# Reshaping a minibinder for an Htaa domain-containing protein

The target is an Htaa domain-containing protein from Dietzia, possibly a single domain of it.

Target sequence: MGLSALAVPATAGAADLDCAPSEATYEVTGGSIKWGFKQSFRNYFYGFAHGTHTFDGVSFEGTDNATDGKYVWPVTAGTVDGPGSATASGEGSVNFNAHGGVLNTTISNPTVEIDGTAGVLKLDWEGNEFTTDEDAEPVKIGGEQVVAATFALPAASDFHAPGQITVTSPASVIGENFVPAFNNYPSGSALDPVTLVLDITATCEAAPGGDDGGDDDDDQGTSPEGIFGSLGTLFGSLGA

Starting binder sequence: MTEKERRELEREIRRLEIRQGIASVEFDAAEEKLPGDGPAYEELQRKKKRVFEEGLKKLEELREKLKKQ

Predicted structure:
Amino acid sequence: MGLSALAVPATAGAADLDCAPSEATYEVTGGSIKWGFKQSFRNYFYGFAHGTHTFDGVSFEGTDNATDGKYVWPVTAGTVDGPGSATASGEGSVNFNAHGGVLNTTISNPTVEIDGTAGVLKLDWEGNEFTTDEDAEPVKIGGEQVVAATFALPAASDFHAPGQITVTSPASVIGENFVPAFNNYPSGSALDPVTLVLDITATCEAAPGGDDGGDDDDDQGTSPEGIFGSLGTLFGSLGA
Amino acid sequence: MTEKERRELEREIRRLEIRQGIASVEFDAAEEKLPGDGPAYEELQRKKKRVFEEGLKKLEELREKLKKQ
């Protein structure tokens, strides 16, 4: 019988939906965006430069100069844009200060956009323009929602599932307009992996015309939903 | 110390700070061109450690001189 199409759960913790995944409404209710920028930078910054950081709404996981270190922003907004596509925004800032304020960079308010296997990390940043002129006055530079990193996932994720999903990229690649934010790491430089954690709830719309609990085949996408719901609430979009 | 000496010390500190930033990027670029282990990688790590430790020590010395007034 054609019901085998709905029998493959994506994860052990996935909740059963009362409708086809394509028919549910998905809401992002929380999560986190995690990124360490570049491990070798953090090793230099904390280890050699005696750099200091200041957090506002940001936490840290792992060891500050090690490969497992990452800054963590809570997700405060997001959307499921399709089965393989999601957008999430975090709030908060990290300031990096070293060399008596010569390095003085703030990154804030990251946005992760995932479409299939492609991903982008955007954020706001402000810092001092790099110069070799020791007599120059600092020049402030920055931008809003600049592409800080791009990444490729080994496989597309399935965001059409309720519960928590974690997506972790391989190494990311520095965005061209983010190069000046730290030590002018050139275009194409590898950066740390990006991790997105999303909490997703799914809601199936109540069937028009009420509940036909006495008809076992009603949920197979046949008749009773059409009583007053001429909207085609069945698996029509799913079955095409 | 004189105001001229103070300005010269401040310029020396800033020059060294800039040099450390440049070195950090150059070592990362060199490191990315090597396999993640082996004699060349280990030699690069030793050079990197020496450069940054010597630079930090010099920065500390200069900053202490600046504090004397």

All structures, and the effect of every sequence change, are computed predictions rather than measurements.

## The first helix and the target's loops

The first variant makes three changes in the binder's first helix: R14F+I18S+D28P. In the starting design, Arg14 lies against target Glu134 and hydrogen-bonds to its backbone, and Ile18 rests on target Thr132 and Glu134. Asp28 touches target Lys38 and Tyr185 and hydrogen-bonds to Ser40.

The variant is predicted to bind worse, so the starting design remains the current lead. No reliable placement on the target emerges. Proline is a natural suspect, since it breaks a helix's backbone hydrogen bonding, but serine also offers less packing surface than isoleucine, and the effects cannot be separated.

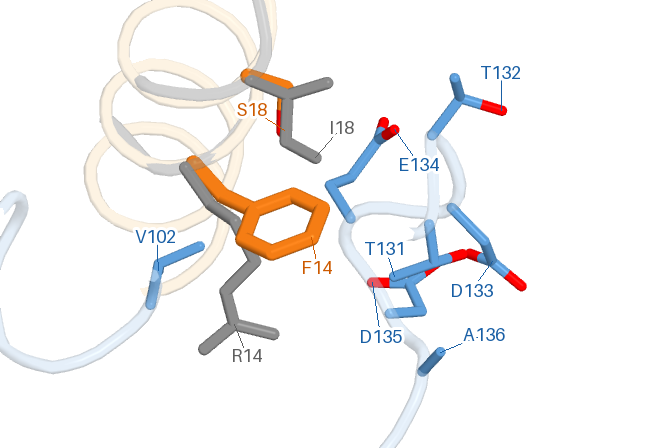
R14F and I18S near target Thr132 and Glu134, with the variant laid onto the earlier pose, old side chains in gray, new ones in orange and target residues in blue. Dashes in these pictures mark polar contacts in a single prediction; the text counts only contacts that most of the models share.

Next comes E17R+D28K+E32Q. Binder Glu17 leans on target His99, Asp28 sits by target Lys38 and Ser40, and Glu32 forms a salt bridge with that same lysine. Predicted binding is worse, and the changes are dropped. The modelled complex is too uncertain to show new contacts. Replacing three acidic side chains with two basic ones and an amide makes the helix much more positive, which plausibly suits target Lys38 poorly.

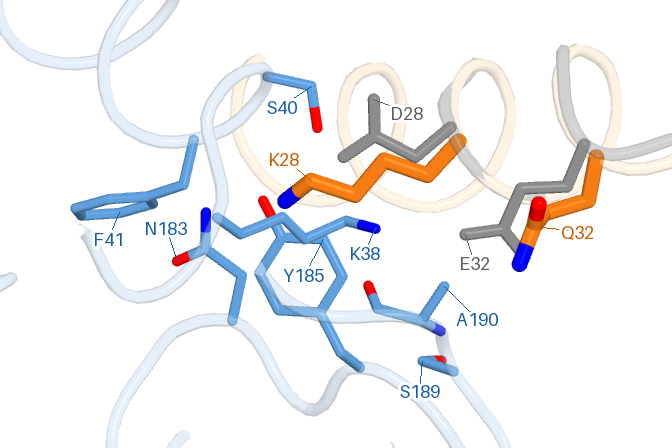
D28K and E32Q near target Lys38, Ser40 and Ala190, with the variant laid onto the earlier pose.

E17L+K48L+F52L places leucines on both helices. Glu17 touches target His99, while on the binder's second helix Lys48 grazes target Ser40 and Asn43, and Phe52 lies against target Tyr44 and Phe48.

This variant is predicted to bind about as well as the current lead and is not kept. Leu17 contacts target His99 and Gly100, Leu48 brushes target Tyr44 and Phe48, and Leu52 retains only Phe48. Binder Leu56 also loses contact with target His50. Small gains and losses may cancel.

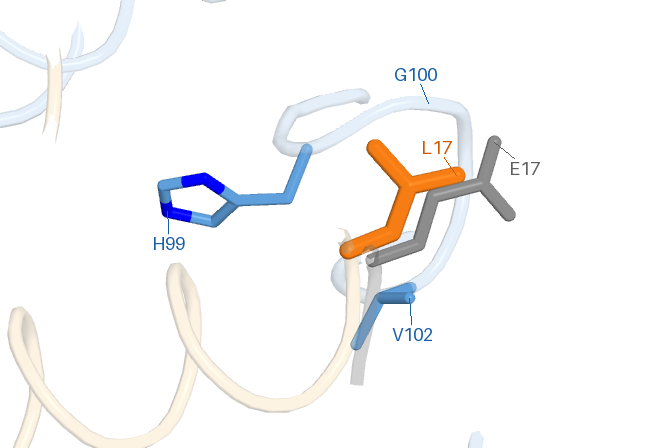
E17L beside target His99 and Gly100, with the old binder laid onto the new pose.

R14I changes only the binder arginine that lies against target Glu134 and bonds to its backbone. The variant is predicted to bind far better and becomes the current lead.

The binder shifts on the target, and Ile14 settles against target His99. Binder Ile18 now reaches His99 too, while Glu17 gains a hydrogen bond to it and a contact with target Ala49. In exchange, binder Ser24 and Phe52 draw away from target Tyr44, and Asp28 from target Tyr185. A compact hydrophobic side chain probably helps seat the helix around the histidine ring. An arginine beside a glutamate can look well matched and still be worth replacing.

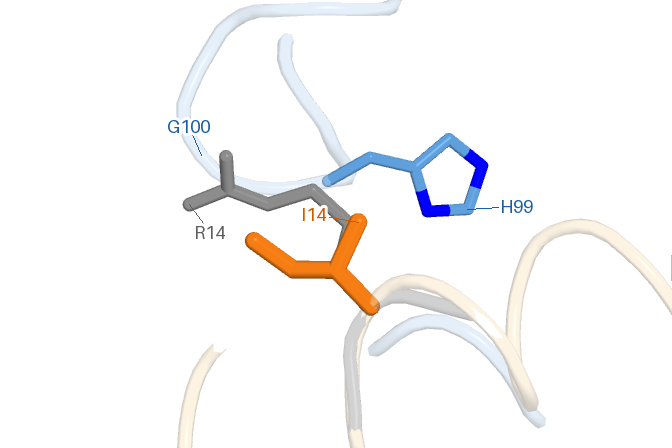
R14I beside target His99 and Gly100, with the old binder laid onto the new pose.

I22V removes one carbon from binder Ile22, which in the current lead only skims target Phe130. Predicted binding is essentially unchanged, and isoleucine stays. Val22 lightly touches target Phe130 and Thr132, and binder Ile18 gains contact with Thr132. With such loose packing at position 22, the extra carbon seems to matter little.

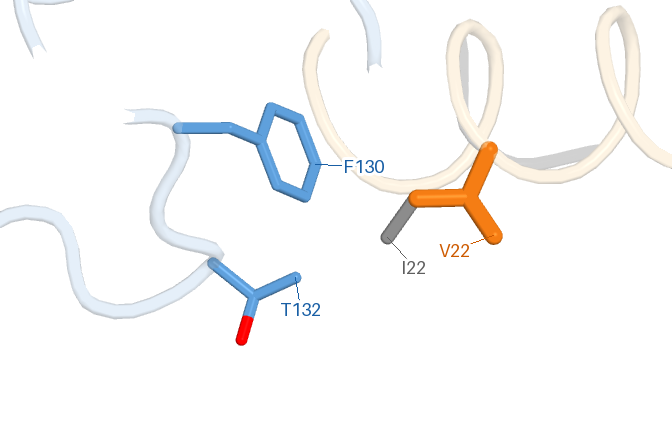
I22V next to target Phe130 and Thr132.

## Charged contacts and the second helix

E32R reverses the charge of binder Glu32, which makes a salt bridge with target Lys38 and a hydrogen bond to the backbone of target Ala190. The prediction is for far worse binding, and the change is discarded. Although the variant has no dependable pose, the chemistry suggests a reason: arginine would bring positive charge up to the lysine and remove the carboxylate that served both partners. As a single change, this points to position 32 in a way the earlier triple change could not.

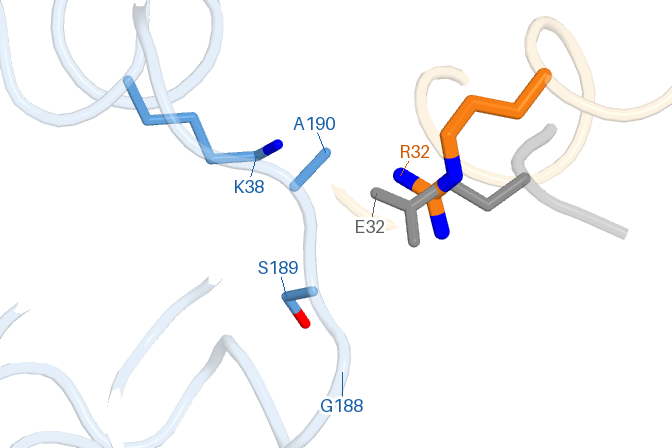
E32R near target Lys38, Ser189 and Ala190.

On the second helix, L56H replaces a leucine that now rests on target Phe48. This variant is predicted to bind worse, so the current lead keeps Leu56. His56 still touches Phe48, and the contacts alone do not explain the decline. A more polar side chain may be a less comfortable neighbor for the phenyl ring.

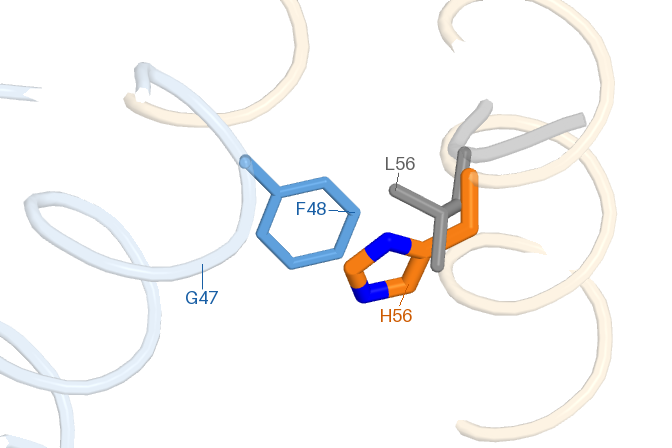
L56H beside target Gly47 and Phe48.

R11H+I14N+D28K spans the first helix. Binder Arg11 forms salt bridges with target Glu134 and Asp135, and Ile14 sits on target His99. Asp28 pairs with the charge of target Lys38 and hydrogen-bonds to Ser40.

Binding is predicted to be far worse, and none of the three changes is kept. The binder cannot be placed with confidence. Each change could contribute: histidine is mostly uncharged at neutral pH, asparagine gives up hydrophobic surface, and lysine at position 28 would face another lysine.

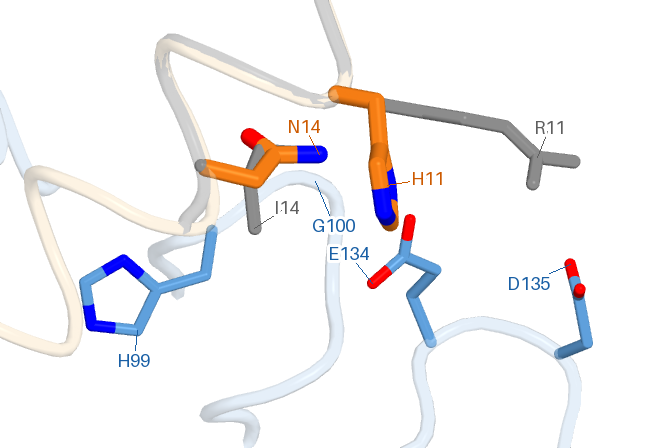
R11H and I14N near target His99, Glu134 and Asp135, with the variant laid onto the earlier pose.

## The middle of the first helix

R11K+I18M+S24T again alters the arginine paired with target Glu134 and Asp135. It also replaces binder Ile18, which contacts target His99 and Phe130, and Ser24, which scarcely reaches target Ser40 and Tyr44. The combination is predicted to bind better, and all three changes join R14I in the current lead.

Lys11 keeps the salt bridge to target Asp135 and still touches Glu134, which binder Arg15 now lies against as well. Met18 extends across target His99, Val102 and Thr132, and Thr24 makes fuller contact with target Ser40 and Tyr44. Methionine's flexibility and threonine's added methyl group may fill space while lysine preserves the charge, but the gain belongs to the set as a whole.

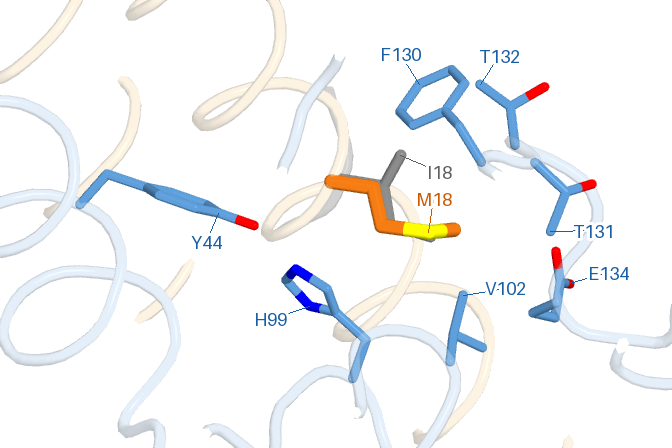
I18M among target His99, Val102, Phe130 and Thr132.

G21P puts proline in place of binder Gly21, which makes only faint contact with target Tyr44 and Asn183. Far worse binding is predicted, and glycine stays. There is no trustworthy pose to inspect. Proline lacks the backbone amide hydrogen that a helix relies on, so it probably distorts the middle of the binding helix, and its ring may also crowd the target.

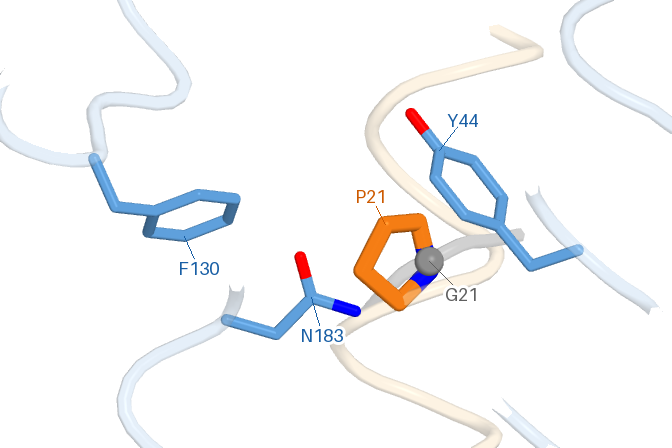
G21P near target Tyr44, Phe130 and Asn183.

## Around target Phe48 and Lys38

F52E exchanges the binder's aromatic Phe52, which lies against target Phe48, for an acidic residue. The variant is predicted to bind much like the current lead, which stays as it is. Glu52 still contacts Phe48, perhaps through the nonpolar part of its side chain. Together with the earlier variant containing F52L, this suggests that position 52 does not need a ring.

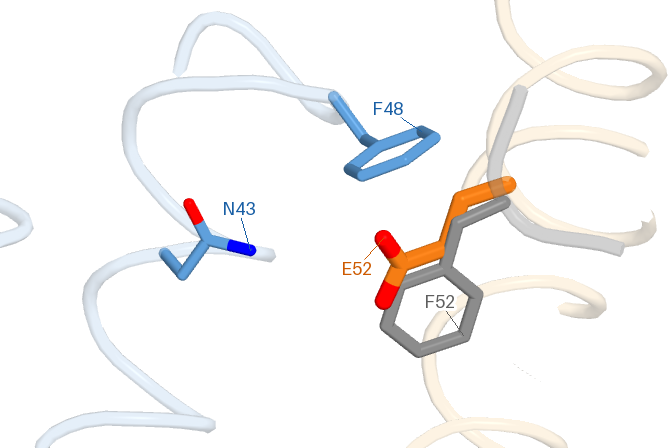
F52E beside target Asn43 and Phe48.

L56H now returns on a lead that has gained R11K+I18M+S24T, with Leu56 still resting on target Phe48. This time predicted binding is about the same, and the change is not adopted. His56 again keeps the Phe48 contact, so the contacts do not say why the two outcomes differ. Any preference for leucine seems modest or dependent on the rest of the sequence.

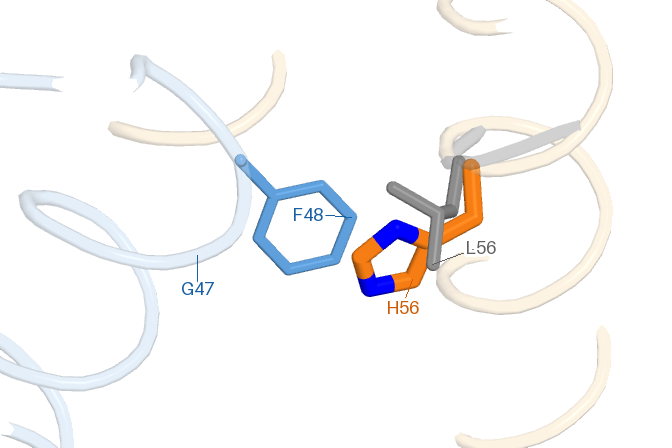
L56H next to target Gly47 and Phe48.

E17R+Q20Y+L56I involves both helices. Binder Glu17 touches target Ala49 and His99 and hydrogen-bonds to the histidine, while Gln20 and Leu56 both contact target Phe48.

The variant is predicted to bind far worse and is set aside. Its position on the target is unresolved. Arginine cannot accept a hydrogen bond as glutamate can, tyrosine may be too bulky at position 20, and isoleucine branches closer to the backbone than leucine. Both variants containing E17R fare poorly, but neither isolates it.

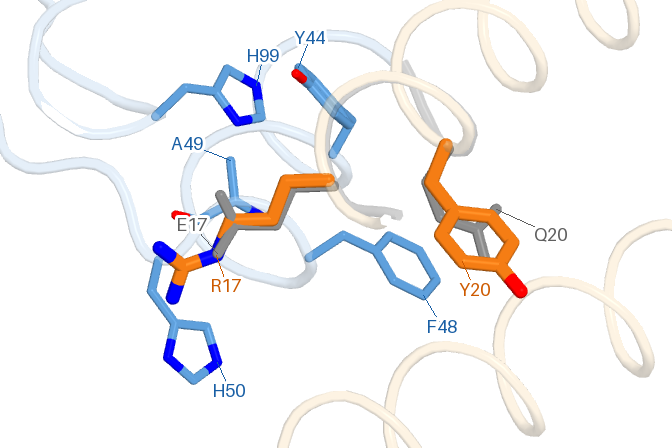
E17R and Q20Y near target Tyr44, Phe48, Ala49 and His99.

G55T adds a side chain at binder Gly55, which has no consistent contact with the target. Predicted binding is better, making this variant the current lead. Thr55 joins the residues surrounding target Phe48, and binder Gln20 gains contact with target Tyr44. Threonine likely fills a gap beside the phenyl ring, and replacing a flexible glycine may also steady the second helix.

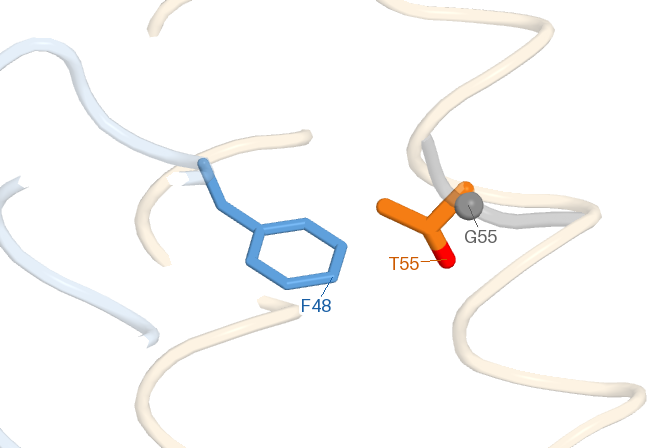
G55T beside target Phe48.

One helical turn further along, L59W enlarges another binder residue touching target Phe48. It is predicted to bind far worse, so Leu59 remains.

Trp59 reaches both target Phe48 and His50. Binder Glu17 gains contact with Phe48, and Val25 with target Asn183. However, binder Met18 loses target Glu134, Thr24 loses target Tyr44, and Asp28 loses its salt bridge to target Lys38. The large indole seems to disturb how the first helix sits, so extra contact in one place may cost more useful contacts elsewhere.

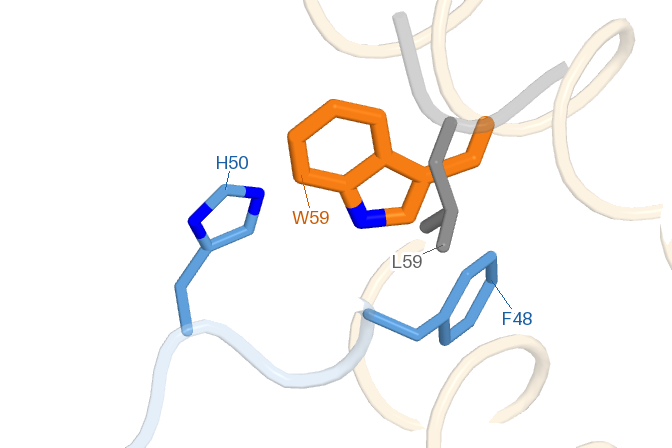
L59W beside target Phe48 and His50.

D28R reverses the charge of binder Asp28, which forms a salt bridge with target Lys38 and a hydrogen bond with Ser40. Predicted binding is far worse, and the current lead stands. No convincing pose is found. A long, positive side chain would probably repel Lys38 and fit poorly beside Ser40. This agrees with the earlier variants carrying lysine or proline here, which all lacked the acidic group, although they had other changes too.

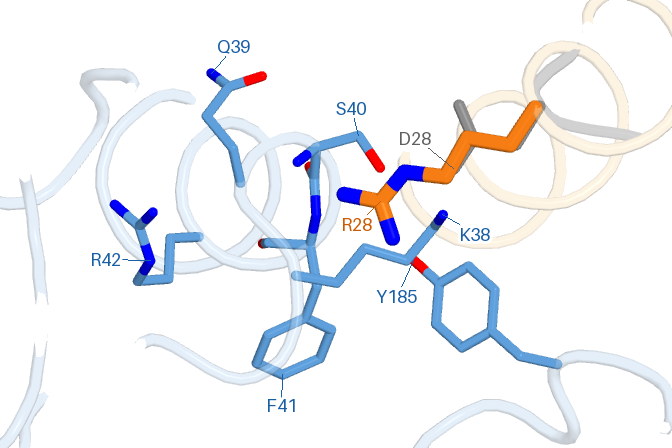
D28R near target Lys38, Ser40 and Tyr185, with the variant laid onto the earlier pose.

## The interface as a whole

The best design overall carries R11K+R14I+I18M+S24T+G55T. It has a confidently modelled interface and is predicted to bind far better than the starting design.

Final binder sequence: MTEKERRELEKEIIRLEMRQGIATVEFDAAEEKLPGDGPAYEELQRKKKRVFEETLKKLEELREKLKKQ

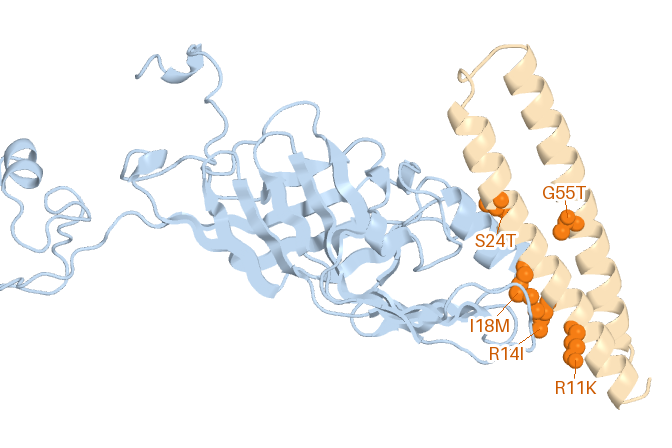
The final complex, with the target in pale blue, the binder in pale orange and the side chains that differ from the start as orange spheres.

The predictions favor a first helix whose charges complement the target at both ends of the contact. Basic Lys11 and Arg15 meet target Asp135 and Glu134, while acidic Asp28 and Glu32 share target Lys38 and hydrogen-bond to Ser40 and the Ala190 backbone, respectively. Between them, hydrophobic Ile14 and Met18 and the hydrogen-bonding Glu17 gather around target His99, with the clearest evidence supporting Ile14. The binder's small Thr24 fits against target Ser40 and Tyr44.

On the second helix, the predictions favor surrounding target Phe48 with moderately sized side chains such as Thr55, Leu56 and Leu59. Binder position 52 tolerates quite different chemistry, and position 22 accepts either isoleucine or valine. The predictions argue against positive charge at binder positions 28 and 32, proline within the first helix, and a side chain as bulky as tryptophan at position 59.